# Editing a nanobody against holo-[acyl-carrier-protein] synthase

The starting design is a nanobody of 118 residues, and its target is holo-[acyl-carrier-protein] synthase from Spirochaetia. All structures and outcomes here are computed predictions, not assay measurements.

Target: MIYGIGVDIVDIERMNDSHMTPFVINRLFHPVEIENIPQQGKEAYLASRFAAKEAFVKALHTGFRKIAPRDICVVNDELGRPHYIFSDNVKDLLPKNLTSIHLSISHEKHIAIAYTVIEASM

Starting design: QVQLVETGGGLVQAGGSLRLSCATSGFGSGILLEGWYRQAPGKERELVASIVARGATTYADSVKGRFTISRDNAKNTISLEMNSLKPDDTAVYYCNIITSRDPLGDNWGQGTQVTVSS

This is the structural model for those sequences.
Amino acid sequence: MIYGIGVDIVDIERMNDSHMTPFVINRLFHPVEIENIPQQGKEAYLASRFAAKEAFVKALHTGFRKIAPRDICVVNDELGRPHYIFSDNVKDLLPKNLTSIHLSISHEKHIAIAYTVIEASM
Amino acid sequence: QVQLVETGGGLVQAGGSLRLSCATSGFGSGILLEGWYRQAPGKERELVASIVARGATTYADSVKGRFTISRDNAKNTISLEMNSLKPDDTAVYYCNIITSRDPLGDNWGQGTQVTVSS
């Protein structure tokens, strides 16, 4: 059963160096995400991760009121597919009957989009 | 259920070295993050070092340059090489593995004690 869905679109130019100071990056992104910032395509990387965090909190129906963006970590598996990893405080907000969390990310030259589905059983 | 078993802990003098090991067999495919964590008495568990599926590593600032995480896919182990140990490194050390099928990663072992004397 679908518990929630969320979609978010982020303008990649919002992730340029003038907005993404080290202080801002440290507030918005998990340490694992920060250590994996690529040498090329940094803005698209950050935009896609931020879109994924927004999509997740929309699918959870909470927004960022109880969840900091850095507590939601996006990592790629060995095939390059994105997945969520959560800090303990986020885990406490998940539905107790959770079965699956799905994430898809795409981007073009100017935008990144993320789509999230949270499934739970009855 | 797969259990995580940490080995290699012990008592060591400041400036010494230890190598921790953890078997990762039985987790199957879909590994997202493998890591070492530590918990000192009265403190929360903290990330020490991690390695993502494609091999990039992350270290806590307090251990950078002294600790090295590595993965041996042939032996299905992850290791933490700890050099220049300090009394502040005293803690119980845990390995943990997060997979796409178990993204919460709430399966913890008993850990291995590392004690660094001055």

Numbering runs sequentially along each chain, not by an antibody scheme. The nanobody's three binding loops, CDR1 to CDR3, cover target strands spanning Val75 to Phe86, with helices on either side. Each design edits the template, the best design so far. Edited residues always belong to the binder.

## Design 1

Would isoleucine in place of Thr58 hurt binding?

Result: Yes, it is predicted to hurt. In CDR2, threonine lies against the target's Pro31, Val32 and Glu35. Isoleucine trades its hydroxyl for nonpolar bulk and leaves no reliable pose to explain the loss.

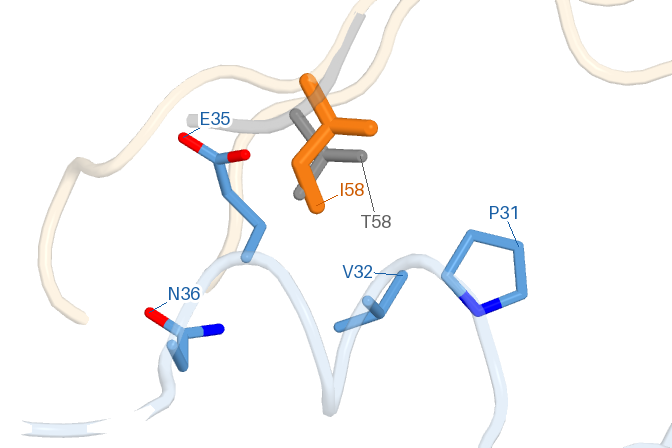
Isoleucine in place of Thr58 near target Pro31, Val32, Glu35 and Asn36, with the old side chain gray, the new orange and target residues blue. Only one of the repeated predictions is pictured each time, with dashes for its possible hydrogen bonds; the description keeps to bonds found in a majority of the models.

## Design 2

Is predicted binding worse or better with valine in place of Ile31?

Result: Neither; it is about the same. This CDR1 isoleucine only grazes target Asp77, and valine makes no lasting contact, so little seems at stake. The template stays.

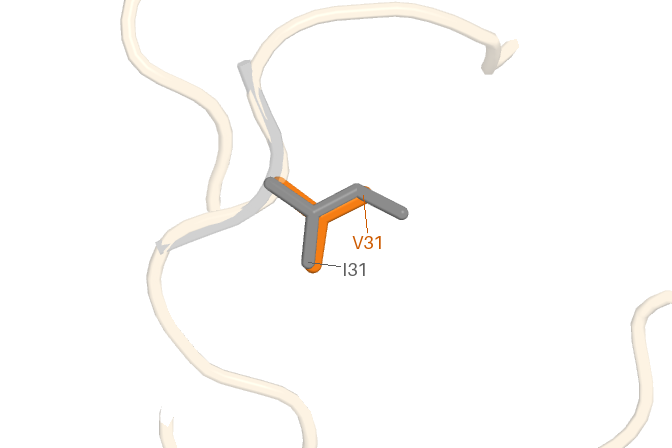
Valine in place of Ile31, with no target residue close enough to draw.

## Design 3

How would binding shift with arginine in place of Gly30?

Result: It is predicted to weaken. This CDR1 glycine brushes target Glu78. Arginine might seem a good partner for that acid, but no dependable pose emerges. The loop may need glycine's flexibility.

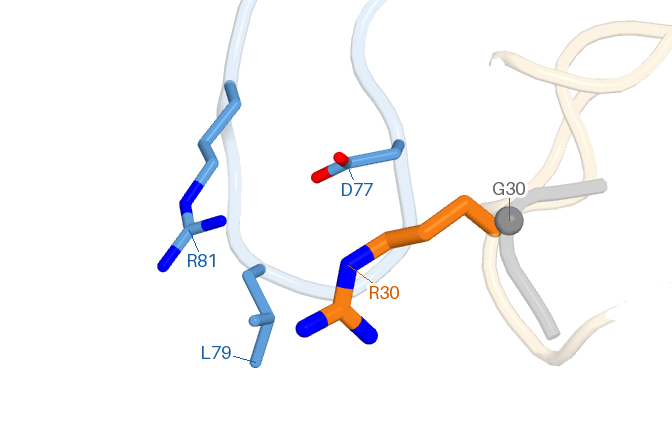
Arginine in place of Gly30, near target Asp77, Leu79 and Arg81.

## Design 4

Consider isoleucine in place of Leu33. Does it raise, lower or preserve predicted binding?

Result: It lowers it. This CDR1 leucine bridges the target's Val32 and Ile85, while isoleucine leaves the pose uncertain. The two are equal in size, so branching next to the backbone may spoil the fit.

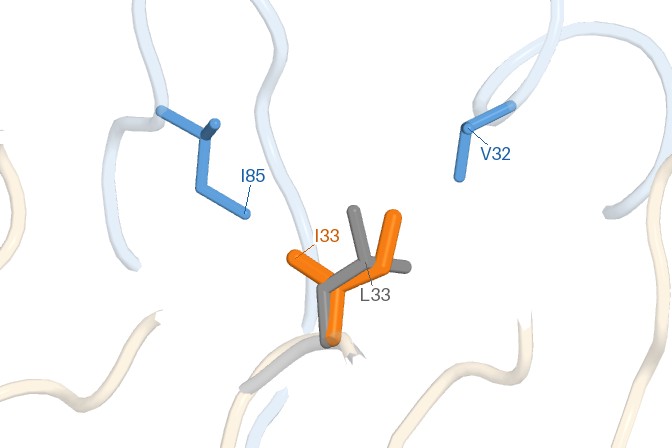
Isoleucine in place of Leu33, beside target Val32 and Ile85.

## Design 5

Only edits that improve predicted binding are kept. Does arginine in place of Ala53 qualify?

Result: It does not; predicted binding falls. In CDR2, alanine sits against target Asp77 and Glu78. Despite its complementary charge, arginine yields no trustworthy pose, perhaps for lack of room.

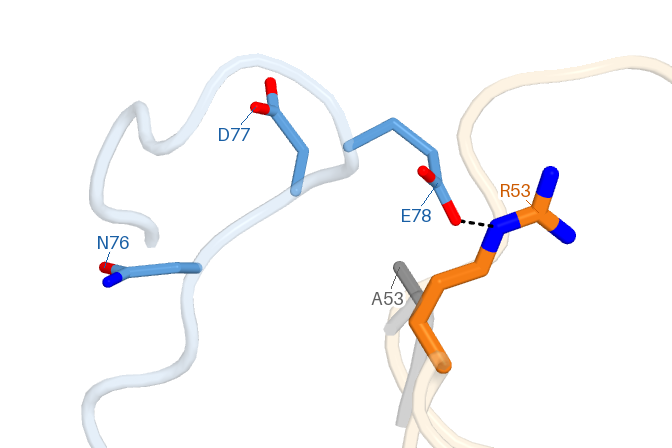
Arginine in place of Ala53, near target Asn76, Asp77 and Glu78.

## Design 6

Would the binder hold more firmly with isoleucine in place of Thr58, methionine in place of Ile98, proline in place of Ser100 and isoleucine in place of Leu104?

Result: Yes, far more firmly in the prediction, and this becomes the template. Ile58 keeps the target's Val32 and Glu35 but leaves Pro31. In CDR3, Met98 and Pro100 inherit the contacts with target Ile85 and His83. Ile104 packs against target Phe86 and Lys91, whereas leucine touched Phe86 and hydrogen-bonded to Lys91 through backbone.

The binder's unedited Pro103 now meets target Ile85 and Phe86, forming a backbone-to-backbone hydrogen bond with the latter. CDR3 may be better seated, but no single edit can take the credit, and Ile58 alone was unfavorable.

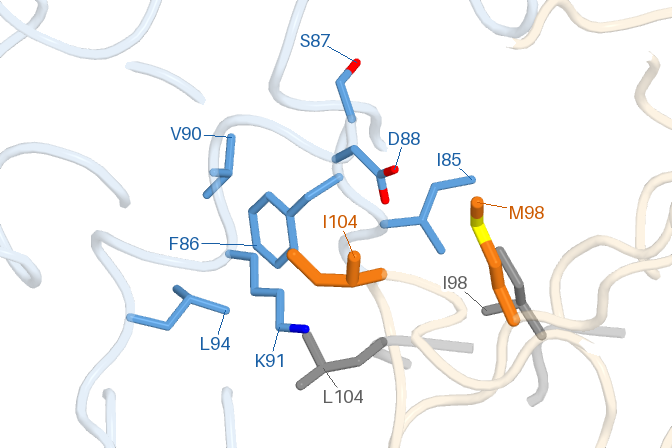
Isoleucine in place of Leu104 and methionine in place of Ile98, near target Ile85, Phe86 and Lys91.

## Design 7

Would histidine in place of Leu32, proline in place of Leu33, tyrosine in place of Ile58 and glutamate in place of Asp106 hurt binding?

Result: Yes, they are predicted to hurt badly. In the template, CDR1's Leu32 touches target Val75, Asp77, His83 and Ile85, and CDR3's Asp106 forms a salt bridge with target Lys91. Leu33 and Ile58 both cover target Val32. With all four replaced, no credible pose remains, and the blame cannot be divided.

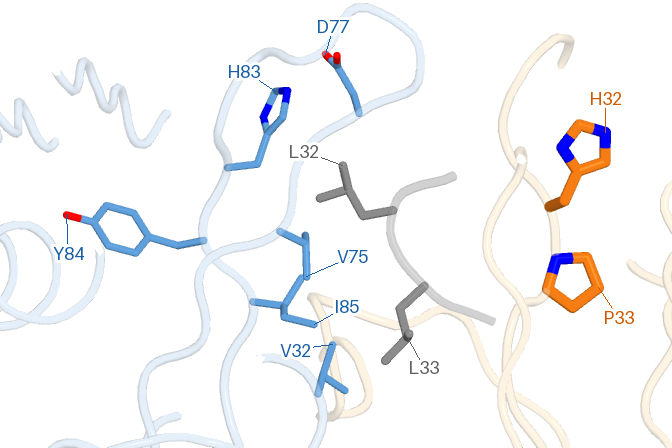
Histidine in place of Leu32 and proline in place of Leu33, laid onto the earlier pose near target Val32, Val75, His83 and Ile85.

## Design 8

Is predicted binding worse or better with leucine in place of Ile58?

Result: Better, and the edit joins the template. Contact moves from the target's Val32 and Glu35 to its Pro31 and Val32. Leucine branches farther from the backbone, which may help it reach this nonpolar pair.

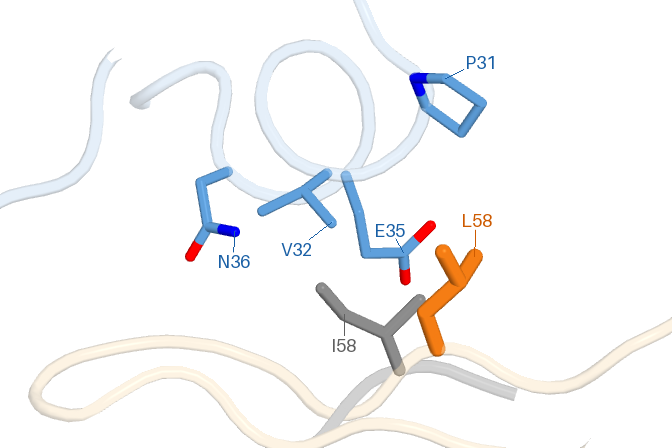
Leucine in place of Ile58, beside target Pro31, Val32, Glu35 and Asn36.

## Design 9

How would binding shift with glycine in place of Leu32?

Result: It is predicted to weaken sharply. Glycine has no side chain to fill the space among target Val75, Asp77, His83 and Ile85, and the pose becomes uncertain. Leu32 appears to be an anchor.

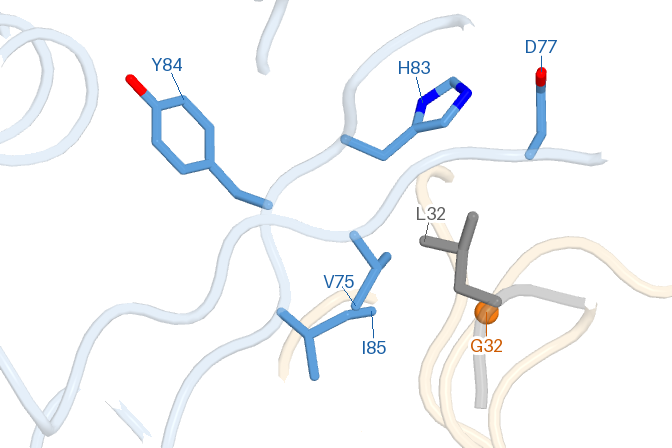
Glycine in place of Leu32, facing target Val75, Asp77, His83, Tyr84 and Ile85.

## Design 10

Consider tyrosine in place of Pro100. Does it raise, lower or preserve predicted binding?

Result: It lowers it greatly. Both residues touch target His83, so the contacts do not explain the drop. Compact, rigid proline may support a CDR3 shape that tyrosine disturbs.

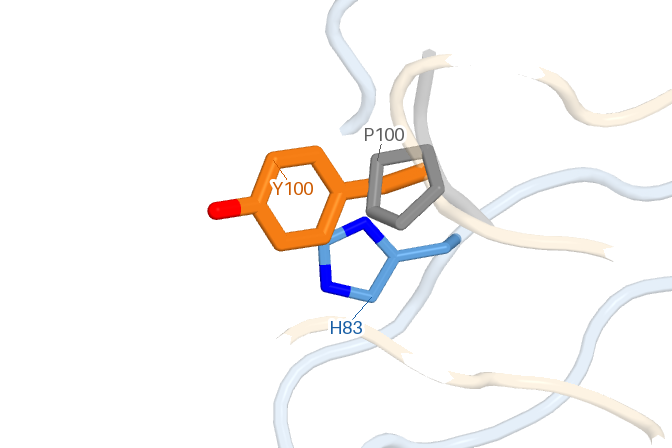
Tyrosine in place of Pro100, beside target His83.

## Design 11

Does glutamate in place of Leu58 qualify as an improvement?

Result: It does not; predicted binding falls steeply. Glutamate keeps target Pro31 but loses Val32. A negative charge probably suits neither this nonpolar patch nor the target's nearby Glu35.

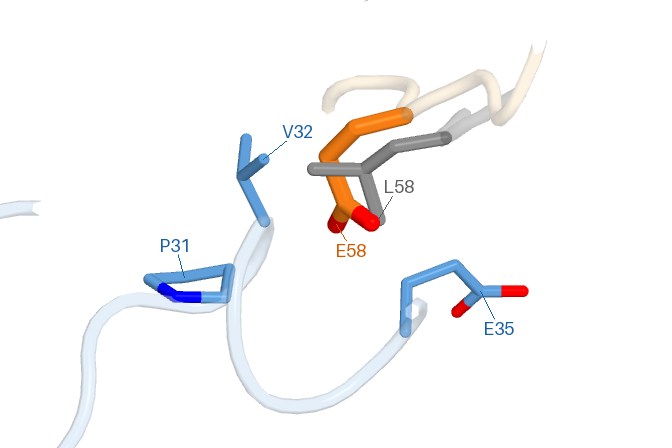
Glutamate in place of Leu58, near target Pro31, Val32 and Glu35.

## Design 12

Would the binder hold more firmly with threonine in place of Val52?

Result: Yes, a firmer hold is predicted, and the template takes the edit. This CDR2 valine skims target Val32, Asn36 and Val75, and threonine skims only the first two. A hydroxyl may suit the polar surroundings of Asn36, but the contacts show no clear cause.

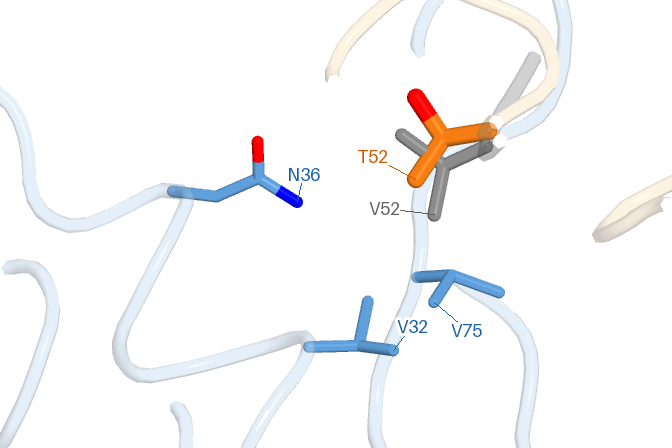
Threonine in place of Val52, near target Val32, Asn36 and Val75.

## Design 13

Would methionine in place of Leu33, serine in place of Leu58, tyrosine in place of Met98 and phenylalanine in place of Pro103 hurt binding?

Result: Yes, they are predicted to hurt. Met33 and Tyr98 keep their predecessors' partners. Ser58 touches target Val32 and Glu35 instead of Pro31, by now leucine's only partner. Phe103 retains proline's contacts and also reaches the target's Leu98 and Ile101, while the binder's framework Lys64 forms a salt bridge with target Glu35. Added contacts evidently do not guarantee a better design.

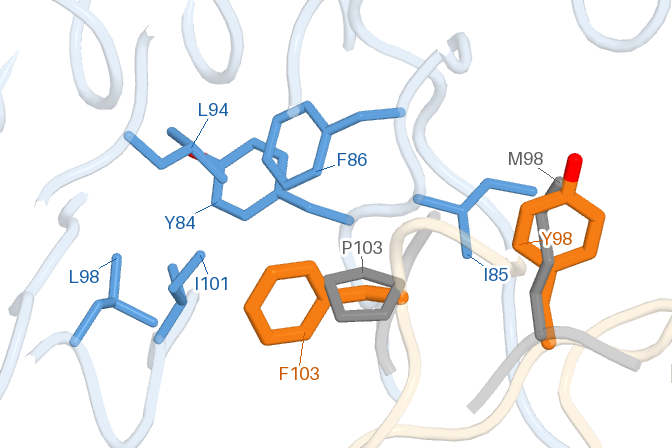
Phenylalanine in place of Pro103 and tyrosine in place of Met98, near target Ile85, Phe86, Leu98 and Ile101.

## Design 14

Is predicted binding worse or better with serine in place of Ala53, isoleucine in place of Leu58, isoleucine in place of Met98 and asparagine in place of Asp102?

Result: Much worse. Ser53 trades packing against target Asp77 and Glu78 for a hydrogen bond to the backbone of Asn76. Ile58 shifts from target Pro31 to Val32 and Glu35, undoing an earlier favorable edit. Ile98 still meets target Ile85, but the binder's Pro103 no longer does. CDR3 position 102 makes no stable contact either way. Several of these changes may contribute.

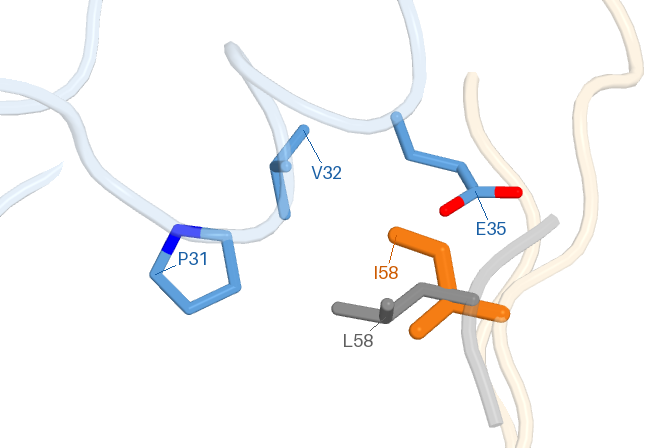
Isoleucine in place of Leu58, beside target Pro31, Val32 and Glu35.

## Design 15

How would binding shift with glycine in place of Leu32, arginine in place of Leu33, glycine in place of Pro103 and valine in place of Ile104?

Result: It is predicted to weaken greatly. The edits remove or alter nonpolar packing around target Ile85 and Phe86, and no convincing pose survives. Gly32 alone was very damaging, so little can be inferred about the others.

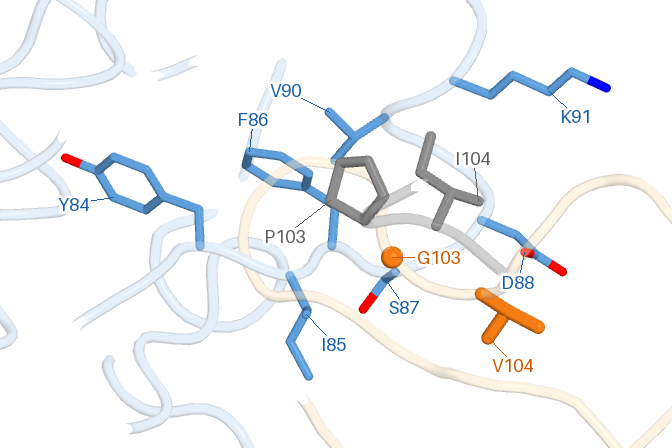
Valine in place of Ile104 and glycine in place of Pro103, laid onto the earlier pose near target Ile85, Phe86 and Lys91.

## Design 16

Consider proline in place of Asp106. Does it raise, lower or preserve predicted binding?

Result: It lowers it sharply. Both the packing and the salt bridge with target Lys91 disappear, and a new contact between the binder's Trp108 and target Asp88 does not compensate. The lost charge probably matters, though proline may also distort the backbone.

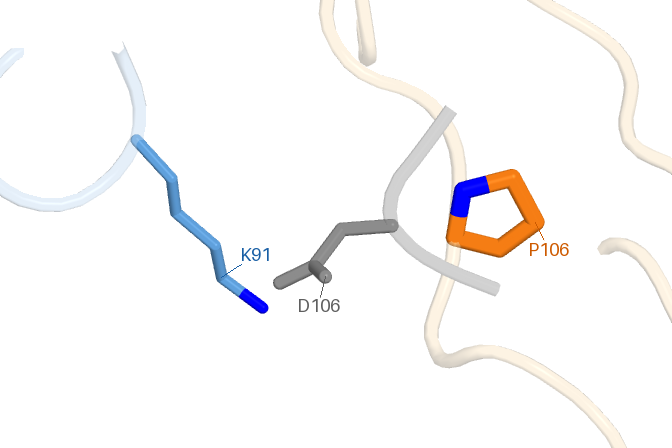
Proline in place of Asp106, near target Lys91.

## Design 17

Does leucine in place of Pro100 qualify as an improvement?

Result: It does not; predicted binding drops heavily. Proline rests on target His83, whereas leucine gives no reliable pose. As with tyrosine, extra bulk or lost rigidity may be responsible.

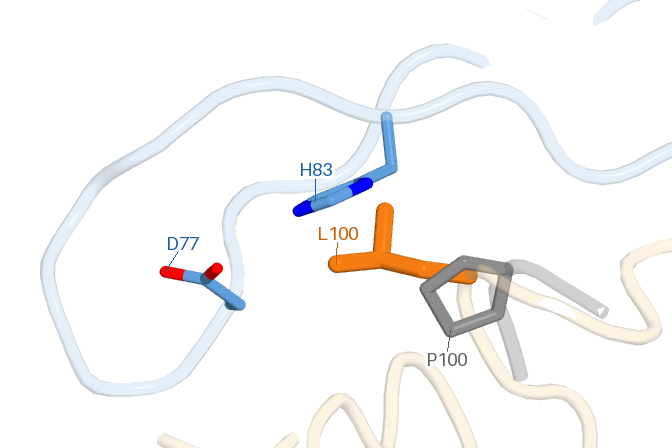
Leucine in place of Pro100, laid onto the earlier pose near target Asp77 and His83.

## Design 18

Would the binder hold more firmly with valine in place of Leu32?

Result: No, far less firmly in the prediction. No dependable pose remains. Valine is nonpolar but, like glycine, probably too short to span target Val75, Asp77, His83 and Ile85.

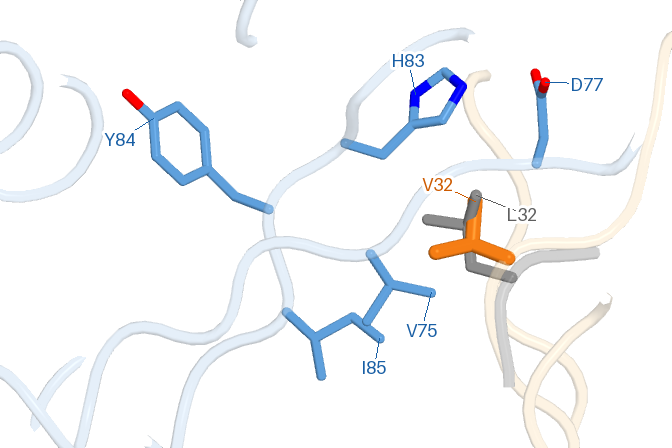
Valine in place of Leu32, facing target Val75, Asp77, His83, Tyr84 and Ile85.

## Design 19

Would asparagine in place of Gly30, serine in place of Ala53, serine in place of Ala56 and leucine in place of Ile104 hurt binding?

Result: Yes, they are predicted to hurt. Asn30 gains contact with target Asp77, and CDR2's Ser56 turns a glancing touch on target Asn36 into a hydrogen bond. Ser53 again swaps its packing for a bond to the backbone of target Asn76, while Leu104 keeps target Phe86 and Lys91. The new polar contacts may not repay the cost of shedding water, but no edit is isolated.

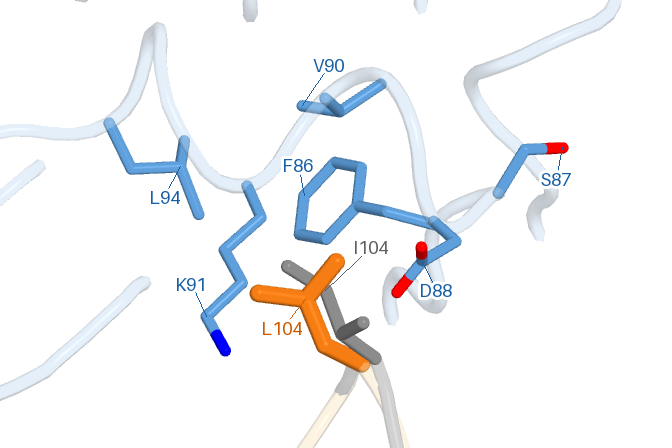
Leucine in place of Ile104, near target Phe86, Val90, Lys91 and Leu94.

## What the target wants

Design 12 is the best overall, with a confidently modelled interface and far better predicted binding than the start. It carries Thr52, Leu58, Met98, Pro100 and Ile104.

Final design: QVQLVETGGGLVQAGGSLRLSCATSGFGSGILLEGWYRQAPGKERELVASITARGATLYADSVKGRFTISRDNAKNTISLEMNSLKPDDTAVYYCNIMTPRDPIGDNWGQGTQVTVSS

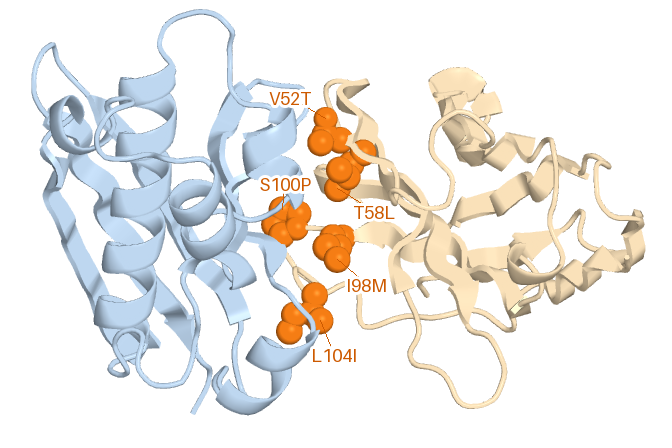
The final complex, with the target pale blue, the binder pale orange and side chains that differ from the start as orange spheres.

The predictions favor nonpolar cover around target Ile85, supplied by the binder's Leu32, Leu33, Met98 and Pro103. In CDR3 they favor compact Pro100 against target His83 and acidic Asp106 opposite target Lys91. Pro103 and Ile104 sit on target Phe86, though neither they nor Met98 were varied alone.

In CDR2 they favor threonine at 52, a small residue at 53 and leucine at 58 against target Pro31. The binder's Arg54, never edited, hydrogen-bonds to the backbone of target Asp77 and Glu78.

They disfavor shortening Leu32, isoleucine at 33, arginine at 30 or 53, glutamate at 58, bulk at 100 and proline at 106. Close fit appears to matter more here than extra contacts.